Client: What is the target, and where does the binder sit?

Consultant: It is a fimbrial protein, or possibly one domain of it. The site consists mostly of strands and loops, with many aromatic and aliphatic side chains.

Client: The target sequence is: MVMPQGLQCWDDNGRVAVDLSDYAIRYMGNLSVSLASGETQKNFAFAGATQDGSFATIVSTGPTVNEYFCRAYNGGITLYYLPSKGSAAITLNVEVYNFQ

The starting minibinder, 93 residues long, is: GNLSVSLSIEVDLGTGRAKIKDKNGNVLLDASMEMEYDDEDDPTLYVTMNFTKFGKKFDVTLEDVDPDLAKMIRDEMLKQFRGEIFMAMKELQ

Computed backbone of the complex, before any changes:
Amino acid sequence: MVMPQGLQCWDDNGRVAVDLSDYAIRYMGNLSVSLASGETQKNFAFAGATQDGSFATIVSTGPTVNEYFCRAYNGGITLYYLPSKGSAAITLNVEVYNFQ
Amino acid sequence: GNLSVSLSIEVDLGTGRAKIKDKNGNVLLDASMEMEYDDEDDPTLYVTMNFTKFGKKFDVTLEDVDPDLAKMIRDEMLKQFRGEIFMAMKELQ
């Protein structure tokens, strides 16, 4: 059996930023998220999401999609569009992952 | 398993580069994150995240960004960058 190799990286505060000896990451599911025309942020509930232990990634493709991002908070995710005062209405599909 | 791993992360600047290849030279992850915050005349945040498998994830220039908002974006993007690395490494097990 070949043992997994580990790699550690530390941030400027001396905390482990990446520890490759422990790949604890779990797909939690997906959800459809949307902003109405002119909206710049909106919260979407997602059970099990935490600010420090979760991330959400946009899996939709299309024009302007790379101008949006998601932030995990305790209990859900927030969809942001910050480059302007808002865009046309959009619906995006996101996947949620936990570091456990 | 033998891997070729090249990893560079600069947390305070919001930059990072990760390249992971398997023993046959196949690229499993080629990822970069770049963020620059220029607060001298017009506080502007430049952000790009690129992943070989998923393309650009966030690619914007944001004007009138105060430092607290810039920090929030940086922290979340670093978390997402770490997450993408973990997913790539898990595929090797």
């Amino acid at each position: 059996m070949v043992m997994p190799q580990g790699l550690q990286c530390w941030d400027d505060n001396g905390r482990v930023a990446v520890d490759l000896s422990d790949y604890a990451i779990r797909y939690m599911g997906n959800l459809s998220v949307s902003l109405a025309s002119g909206e710049t942020q909106k919260n979407f509930a997602f059970a099990g999401a935490t600010q420090d232990g979760s991330f959400a990634t946009i899996v939709s493709t299309g024009p302007t999609v790379n101008e949006y991002f998601c932030r995990a908070y305790n209990g859900g995710i927030t969809l942001y569009y910050l480059p302007s005062k808002g865009s046309a209405a959009i619906t995006l599909n996101v996947e949620v992952y936990n570091f456990q | 398993g033998n891997l070729s791993v090249s990893l560079s992360i600069e947390v305070d600047l919001g930059t990072g580069r990760a390249k992971i290849k398997d023993k046959n030279g196949n690229v499993l992850l080629d990822a970069s994150m770049e963020m620059e915050y220029d607060d001298e005349d017009d506080p502007t945040l430049y952000v790009t995240m690129n992943f070989t498998k998923f393309g650009k994830k966030f690619d914007v220039t944001l004007e009138d960004v105060d430092p607290d908002l810039a920090k929030m974006i940086r922290d979340e993007m670093l978390k997402q960058f770490r997450g993408e690395i973990f997913m790539a490494m898990k595929e090797l097990q």

How do they meet?

Consultant: The binder's helix lies against target Ile25, Phe55, Phe69, Arg71 and Phe99, while its first and fifth strands add contacts. All structures and binding outcomes here are computed predictions, not measurements.

Client: What happens to affinity if the first step introduces E76D into the binder's helix?

Consultant: Predicted affinity falls. Glu76 rests against target Arg71 and hydrogen-bonds to the backbone of target Ala72. The shorter aspartate forms a salt bridge with Arg71 but loses that bond, and the binder shifts.

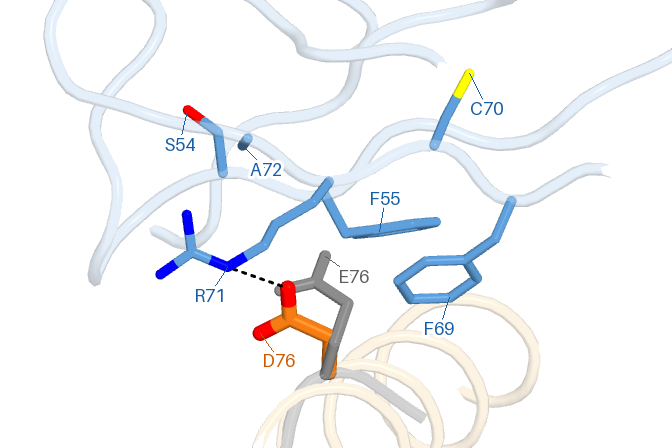
E76D near target Phe69, Arg71 and Ala72, with the old side chain gray, the new one orange and target residues blue. In every panel, a dashed line is a polar contact in that particular model; the discussion ignores those that don't recur across predictions.

Client: Is K57I, in the fifth strand, likely to strengthen binding?

Consultant: No, it is predicted to weaken it. Both side chains only graze target Asn66, so the contacts leave this unexplained.

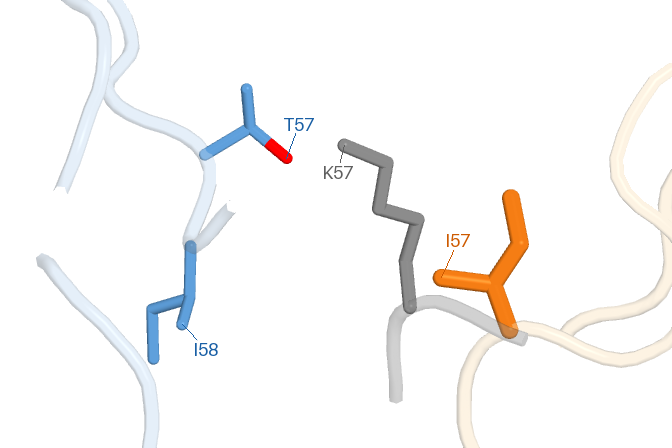
K57I beside target Thr57 and Ile58.

Client: Would the helix variant G83Y bind more weakly than the incumbent, the best design so far, or more strongly?

Consultant: Far more weakly, by prediction. Glycine lightly touches target Ile25, Phe55 and Phe99. Tyrosine presses against target Ile25, Phe55 and Tyr97, but the pose moves and binder Phe86 loses target Phe99, suggesting too little room for a ring.

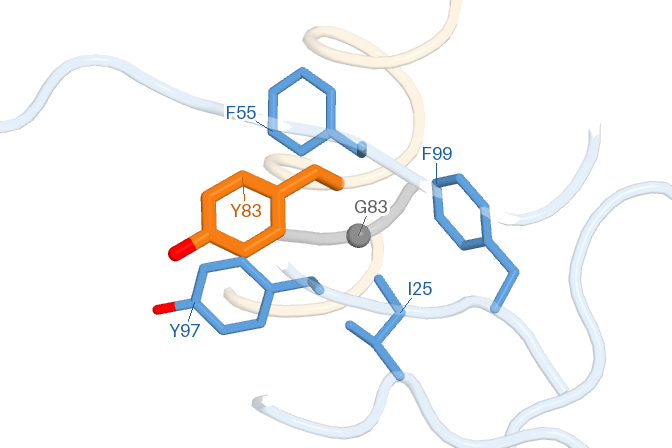
G83Y among target Ile25, Phe55, Tyr97 and Phe99.

Client: What does F58Q, in the fifth strand, do to affinity?

Consultant: Modelled affinity falls. Either residue contacts target Asn66, but the binder repositions with glutamine. The contacts give no clear cause.

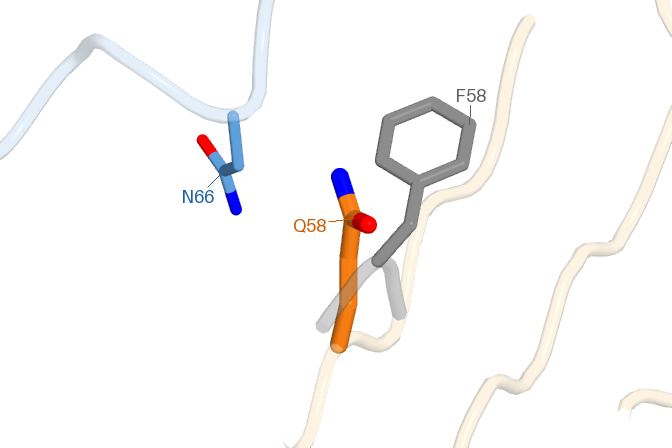
F58Q near target Asn66, with the old binder laid onto the new pose.

Client: Is F86L, in the helix, likely to tighten binding?

Consultant: Yes, that is the prediction, and it becomes the incumbent. Leucine keeps phenylalanine's contacts with target Leu20, Ile25 and Phe99, and trades target Val18 for Tyr23. Binder Lys56 also gains a hydrogen bond to target Tyr68's backbone. A smaller hydrophobic side chain may fit this nonpolar patch more comfortably.

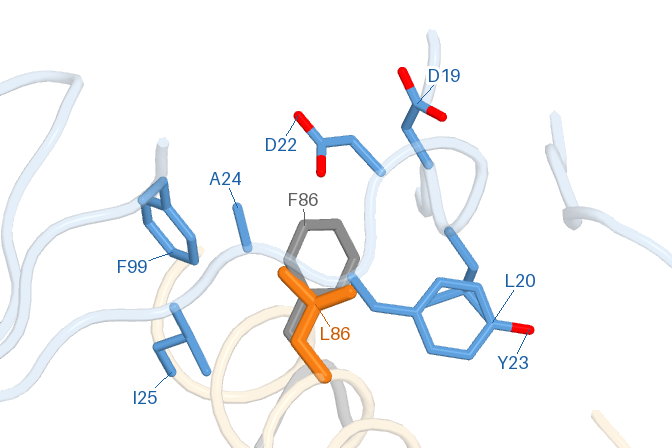
F86L among target Leu20, Tyr23, Ile25 and Phe99.

Client: With Leu86 carried forward, would F58Q bind more weakly or more strongly?

Consultant: More weakly again, as modelled. Binder Phe58 now lies against target Glu67, Tyr68, Phe69 and Leu82. Glutamine exchanges these for contact with target Asn66 and a hydrogen bond to its backbone, apparently poor compensation for the aromatic packing.

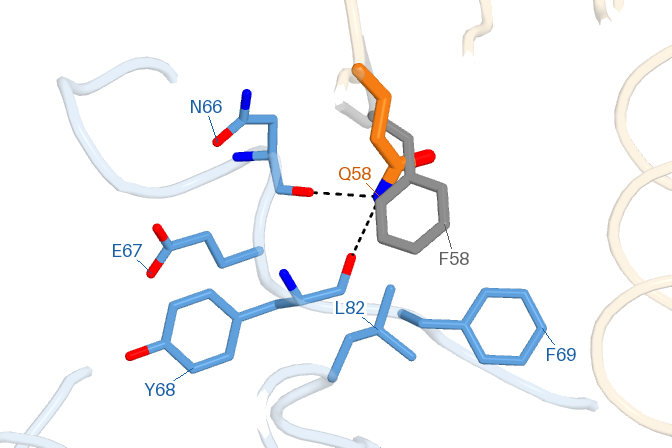
F58Q beside target Asn66, Glu67, Tyr68, Phe69 and Leu82.

Client: What happens to affinity with E76M?

Consultant: Predicted affinity falls sharply. Glutamate sits against target Phe69 and Arg71, whereas the methionine variant cannot be placed reliably. Removing a negative charge beside the arginine may be responsible.

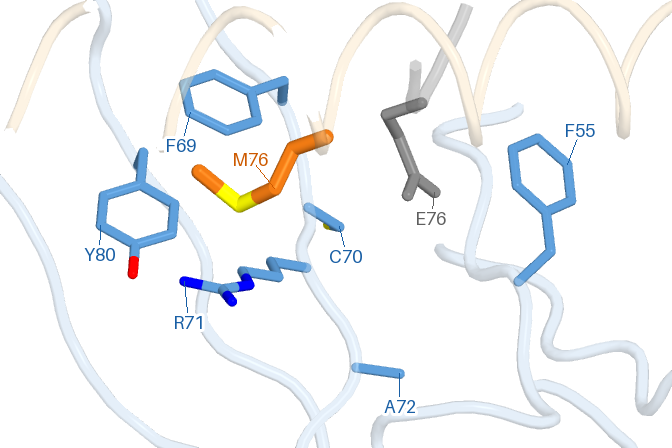
E76M near target Phe69, Arg71 and Tyr80.

Client: Is L7Y, in the binder's first strand, likely to strengthen binding?

Consultant: No, weaker binding is expected. Leucine nestles against target Cys9 and Val18, while tyrosine finds no lasting contact and the pose changes. The ring may be too bulky here.

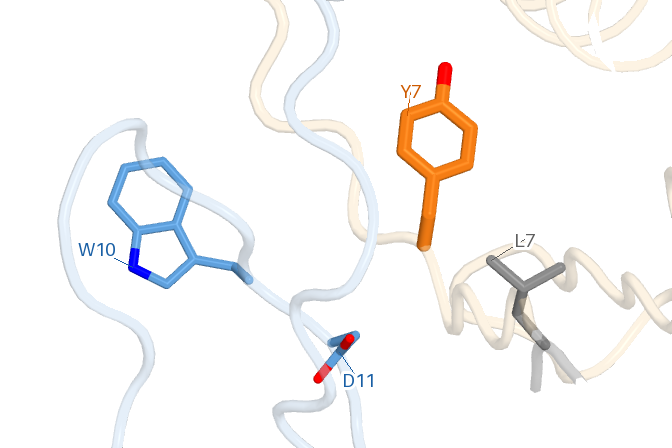
L7Y near target Trp10 and Asp11, with the old binder laid onto the new pose.

Client: Would the helix mutation M72Y bind more weakly than the incumbent, or more strongly?

Consultant: Much more weakly, in the prediction. Methionine touches target Arg71 and Tyr80; tyrosine keeps only Arg71. A flexible chain probably follows this surface better than a rigid ring.

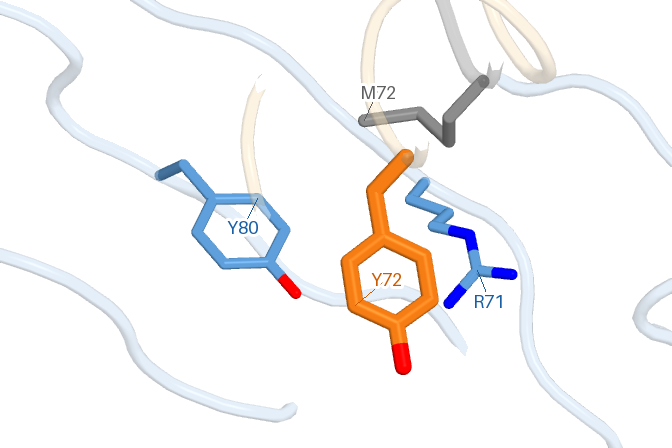
M72Y beside target Arg71 and Tyr80.

Client: How does affinity respond to K79L, also in the helix?

Consultant: Computed affinity rises, making this the incumbent. Lysine hydrogen-bonds to the target backbone at Gln51 and Ser54 and contacts target Ser54, Phe55 and Phe99. Leucine retains only Phe99, but the binder resettles, and its Lys57 hydrogen-bonds to target Thr57 and the backbone of target Ile58. The gain may come from that rearrangement as well as nonpolar packing.

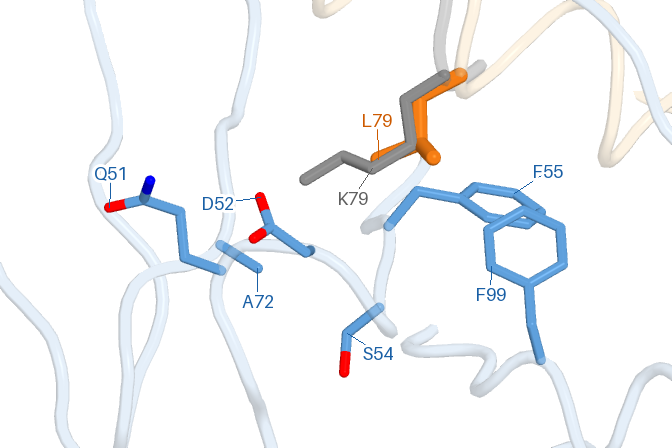
K79L near target Gln51, Ser54, Phe55 and Phe99.

Client: With Leu79 and Leu86 kept, is L69E likely to strengthen binding?

Consultant: No, it is predicted to weaken it greatly. This helix leucine meets target Leu82, and with glutamate no dependable pose emerges. A charge presumably suits that greasy contact poorly.

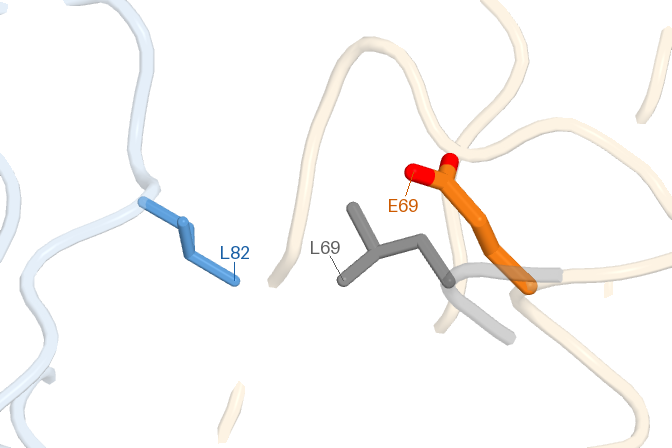
L69E beside target Leu82, with the variant laid onto the earlier design's pose.

Client: Would D75K, in the helix, make binding weaker or stronger?

Consultant: Far weaker, as computed. Aspartate has no stable target partner, and lysine gains a salt bridge to target Asp52. However, binder Met72 loses its packing against target Phe69, as does binder Lys90 against target Ile25, which may outweigh the bridge.

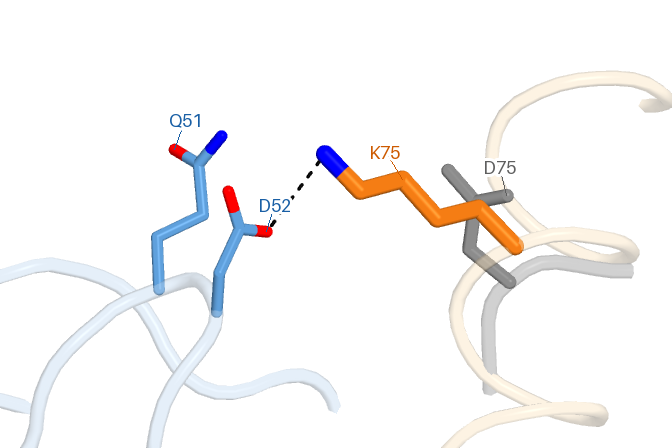
D75K near target Gln51 and Asp52, with the old binder laid onto the new pose.

Client: What happens to affinity when the step is E84I?

Consultant: Predicted affinity drops. This helix glutamate makes no consistent target contact, and isoleucine merely brushes target Phe55. The pose shifts and binder Lys90 stops packing against target Ile25, so the added hydrophobicity seems to buy little.

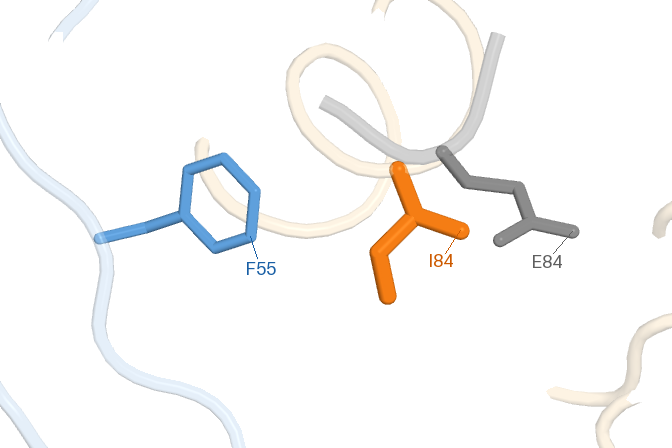
E84I beside target Phe55.

Client: Is K57I likely to help on this incumbent?

Consultant: No, modelled binding is far weaker. Lys57 now hydrogen-bonds to target Thr57 and Ile58, which isoleucine's side chain cannot do. That plausibly explains why the variant has no convincing placement.

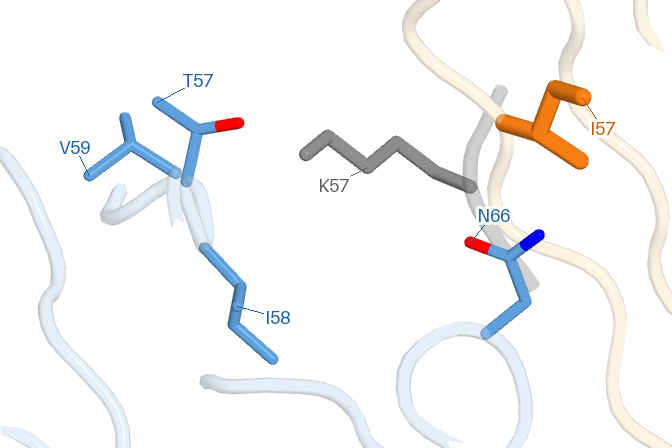
K57I near target Thr57 and Ile58, with the variant laid onto the earlier design's pose.

Client: And would E76D now bind more weakly or more strongly?

Consultant: Much more weakly, by prediction. Glutamate leans on target Arg71, while aspartate leaves the pose uncertain. Since aspartate and methionine both fare worse, reach and charge each seem to matter.

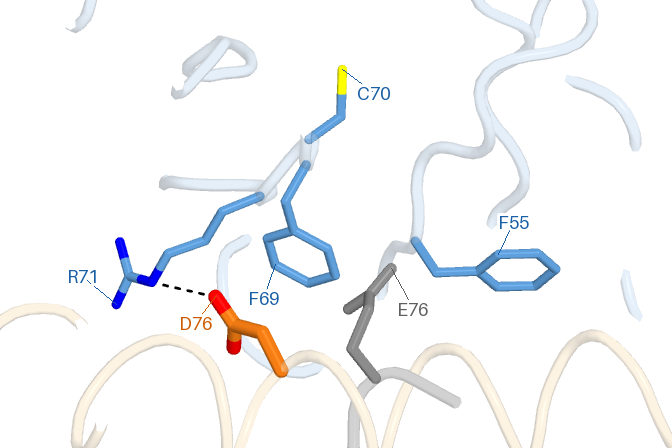
E76D near target Phe55, Phe69, Cys70 and Arg71.

Client: What does Q93H, at the binder's tail, do to affinity?

Consultant: Computed affinity falls steeply. Glutamine has no settled target contact. Histidine reaches target Tyr23, but the binder moves and its Lys57 loses its hydrogen bonds to the target, probably a costly trade.

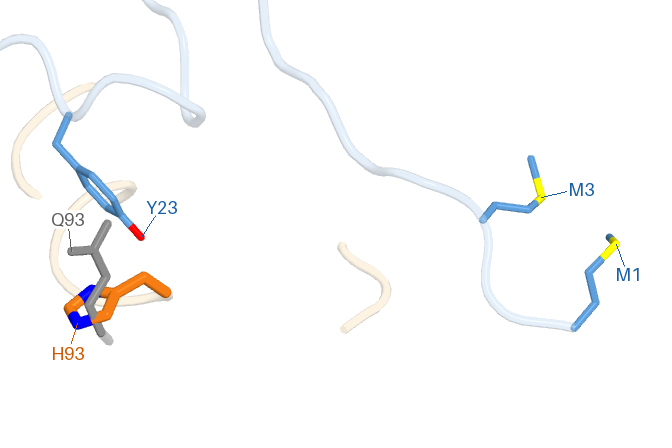
Q93H near target Met1, Met3 and Tyr23.

Client: Is the loop mutation D42N likely to strengthen binding?

Consultant: No, much weaker binding is expected. Neither residue holds a target contact, yet the pose changes, costing binder Lys57 its hydrogen bonds and binder Leu79 its contact with target Phe99. How the loop causes this is unclear.

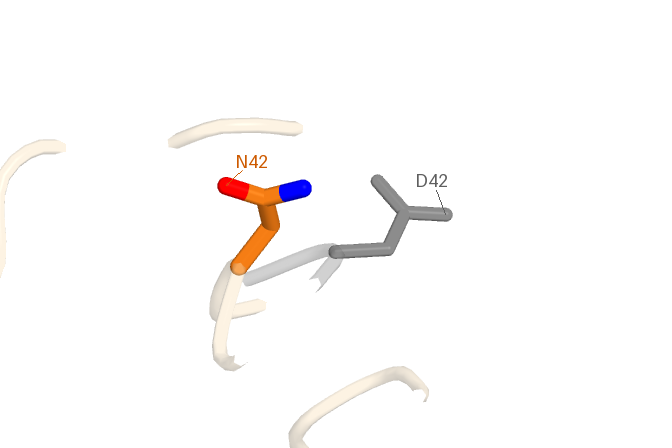
D42N, with the old binder laid onto the new pose and no target residue close enough to draw.

Client: Would R82I, in the helix, bind more weakly than the incumbent, or more strongly?

Consultant: Far more weakly, as modelled. Arginine lies against target Phe99, and the isoleucine variant has no trustworthy pose. A long, positive side chain may suit that ring better than a short, branched one.

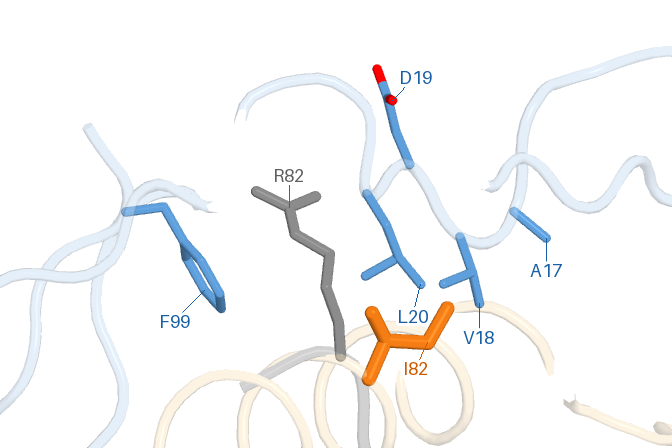
R82I near target Val18, Asp19, Leu20 and Phe99, with the variant laid onto the earlier design's pose.

Client: Which design is best overall?

Consultant: The one carrying F86L and K79L, predicted to bind far better than the start, with a confidently modelled interface: GNLSVSLSIEVDLGTGRAKIKDKNGNVLLDASMEMEYDDEDDPTLYVTMNFTKFGKKFDVTLEDVDPDLAKMIRDEMLLQFRGEILMAMKELQ

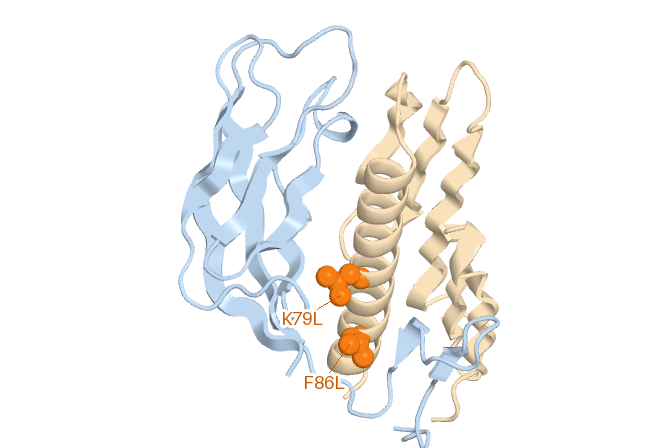
The final complex, with the target pale blue, the binder pale orange and the K79L and F86L side chains as orange spheres.

Client: What does this target want from a binder?

Consultant: The predictions favor a helix with moderately sized hydrophobic side chains. Binder Leu86 covers target Leu20, Ile25 and Phe99, with binder Leu79 also on Phe99. Binder Met72 spans target Phe69, Arg71 and Tyr80, and binder Leu69 meets target Leu82. In the strands, they favor aliphatic Leu7 against target Cys9 and aromatic Phe58 against target Tyr68 and Phe69.

They also favor long polar side chains: binder Lys57 bonding to target Thr57 and Ile58, binder Glu76 beside target Arg71, and binder Arg82 on target Phe99. Binder Gln80 and Lys90 bond to the target's backbone, though no step tests them.

In the binder, they disfavor tyrosine at 7, 72 or 83, a negative charge at 69, and shortening or neutralizing Glu76. A new salt bridge or contact can come at the expense of existing ones, and even a residue away from the target, such as binder Asp42, deserves caution.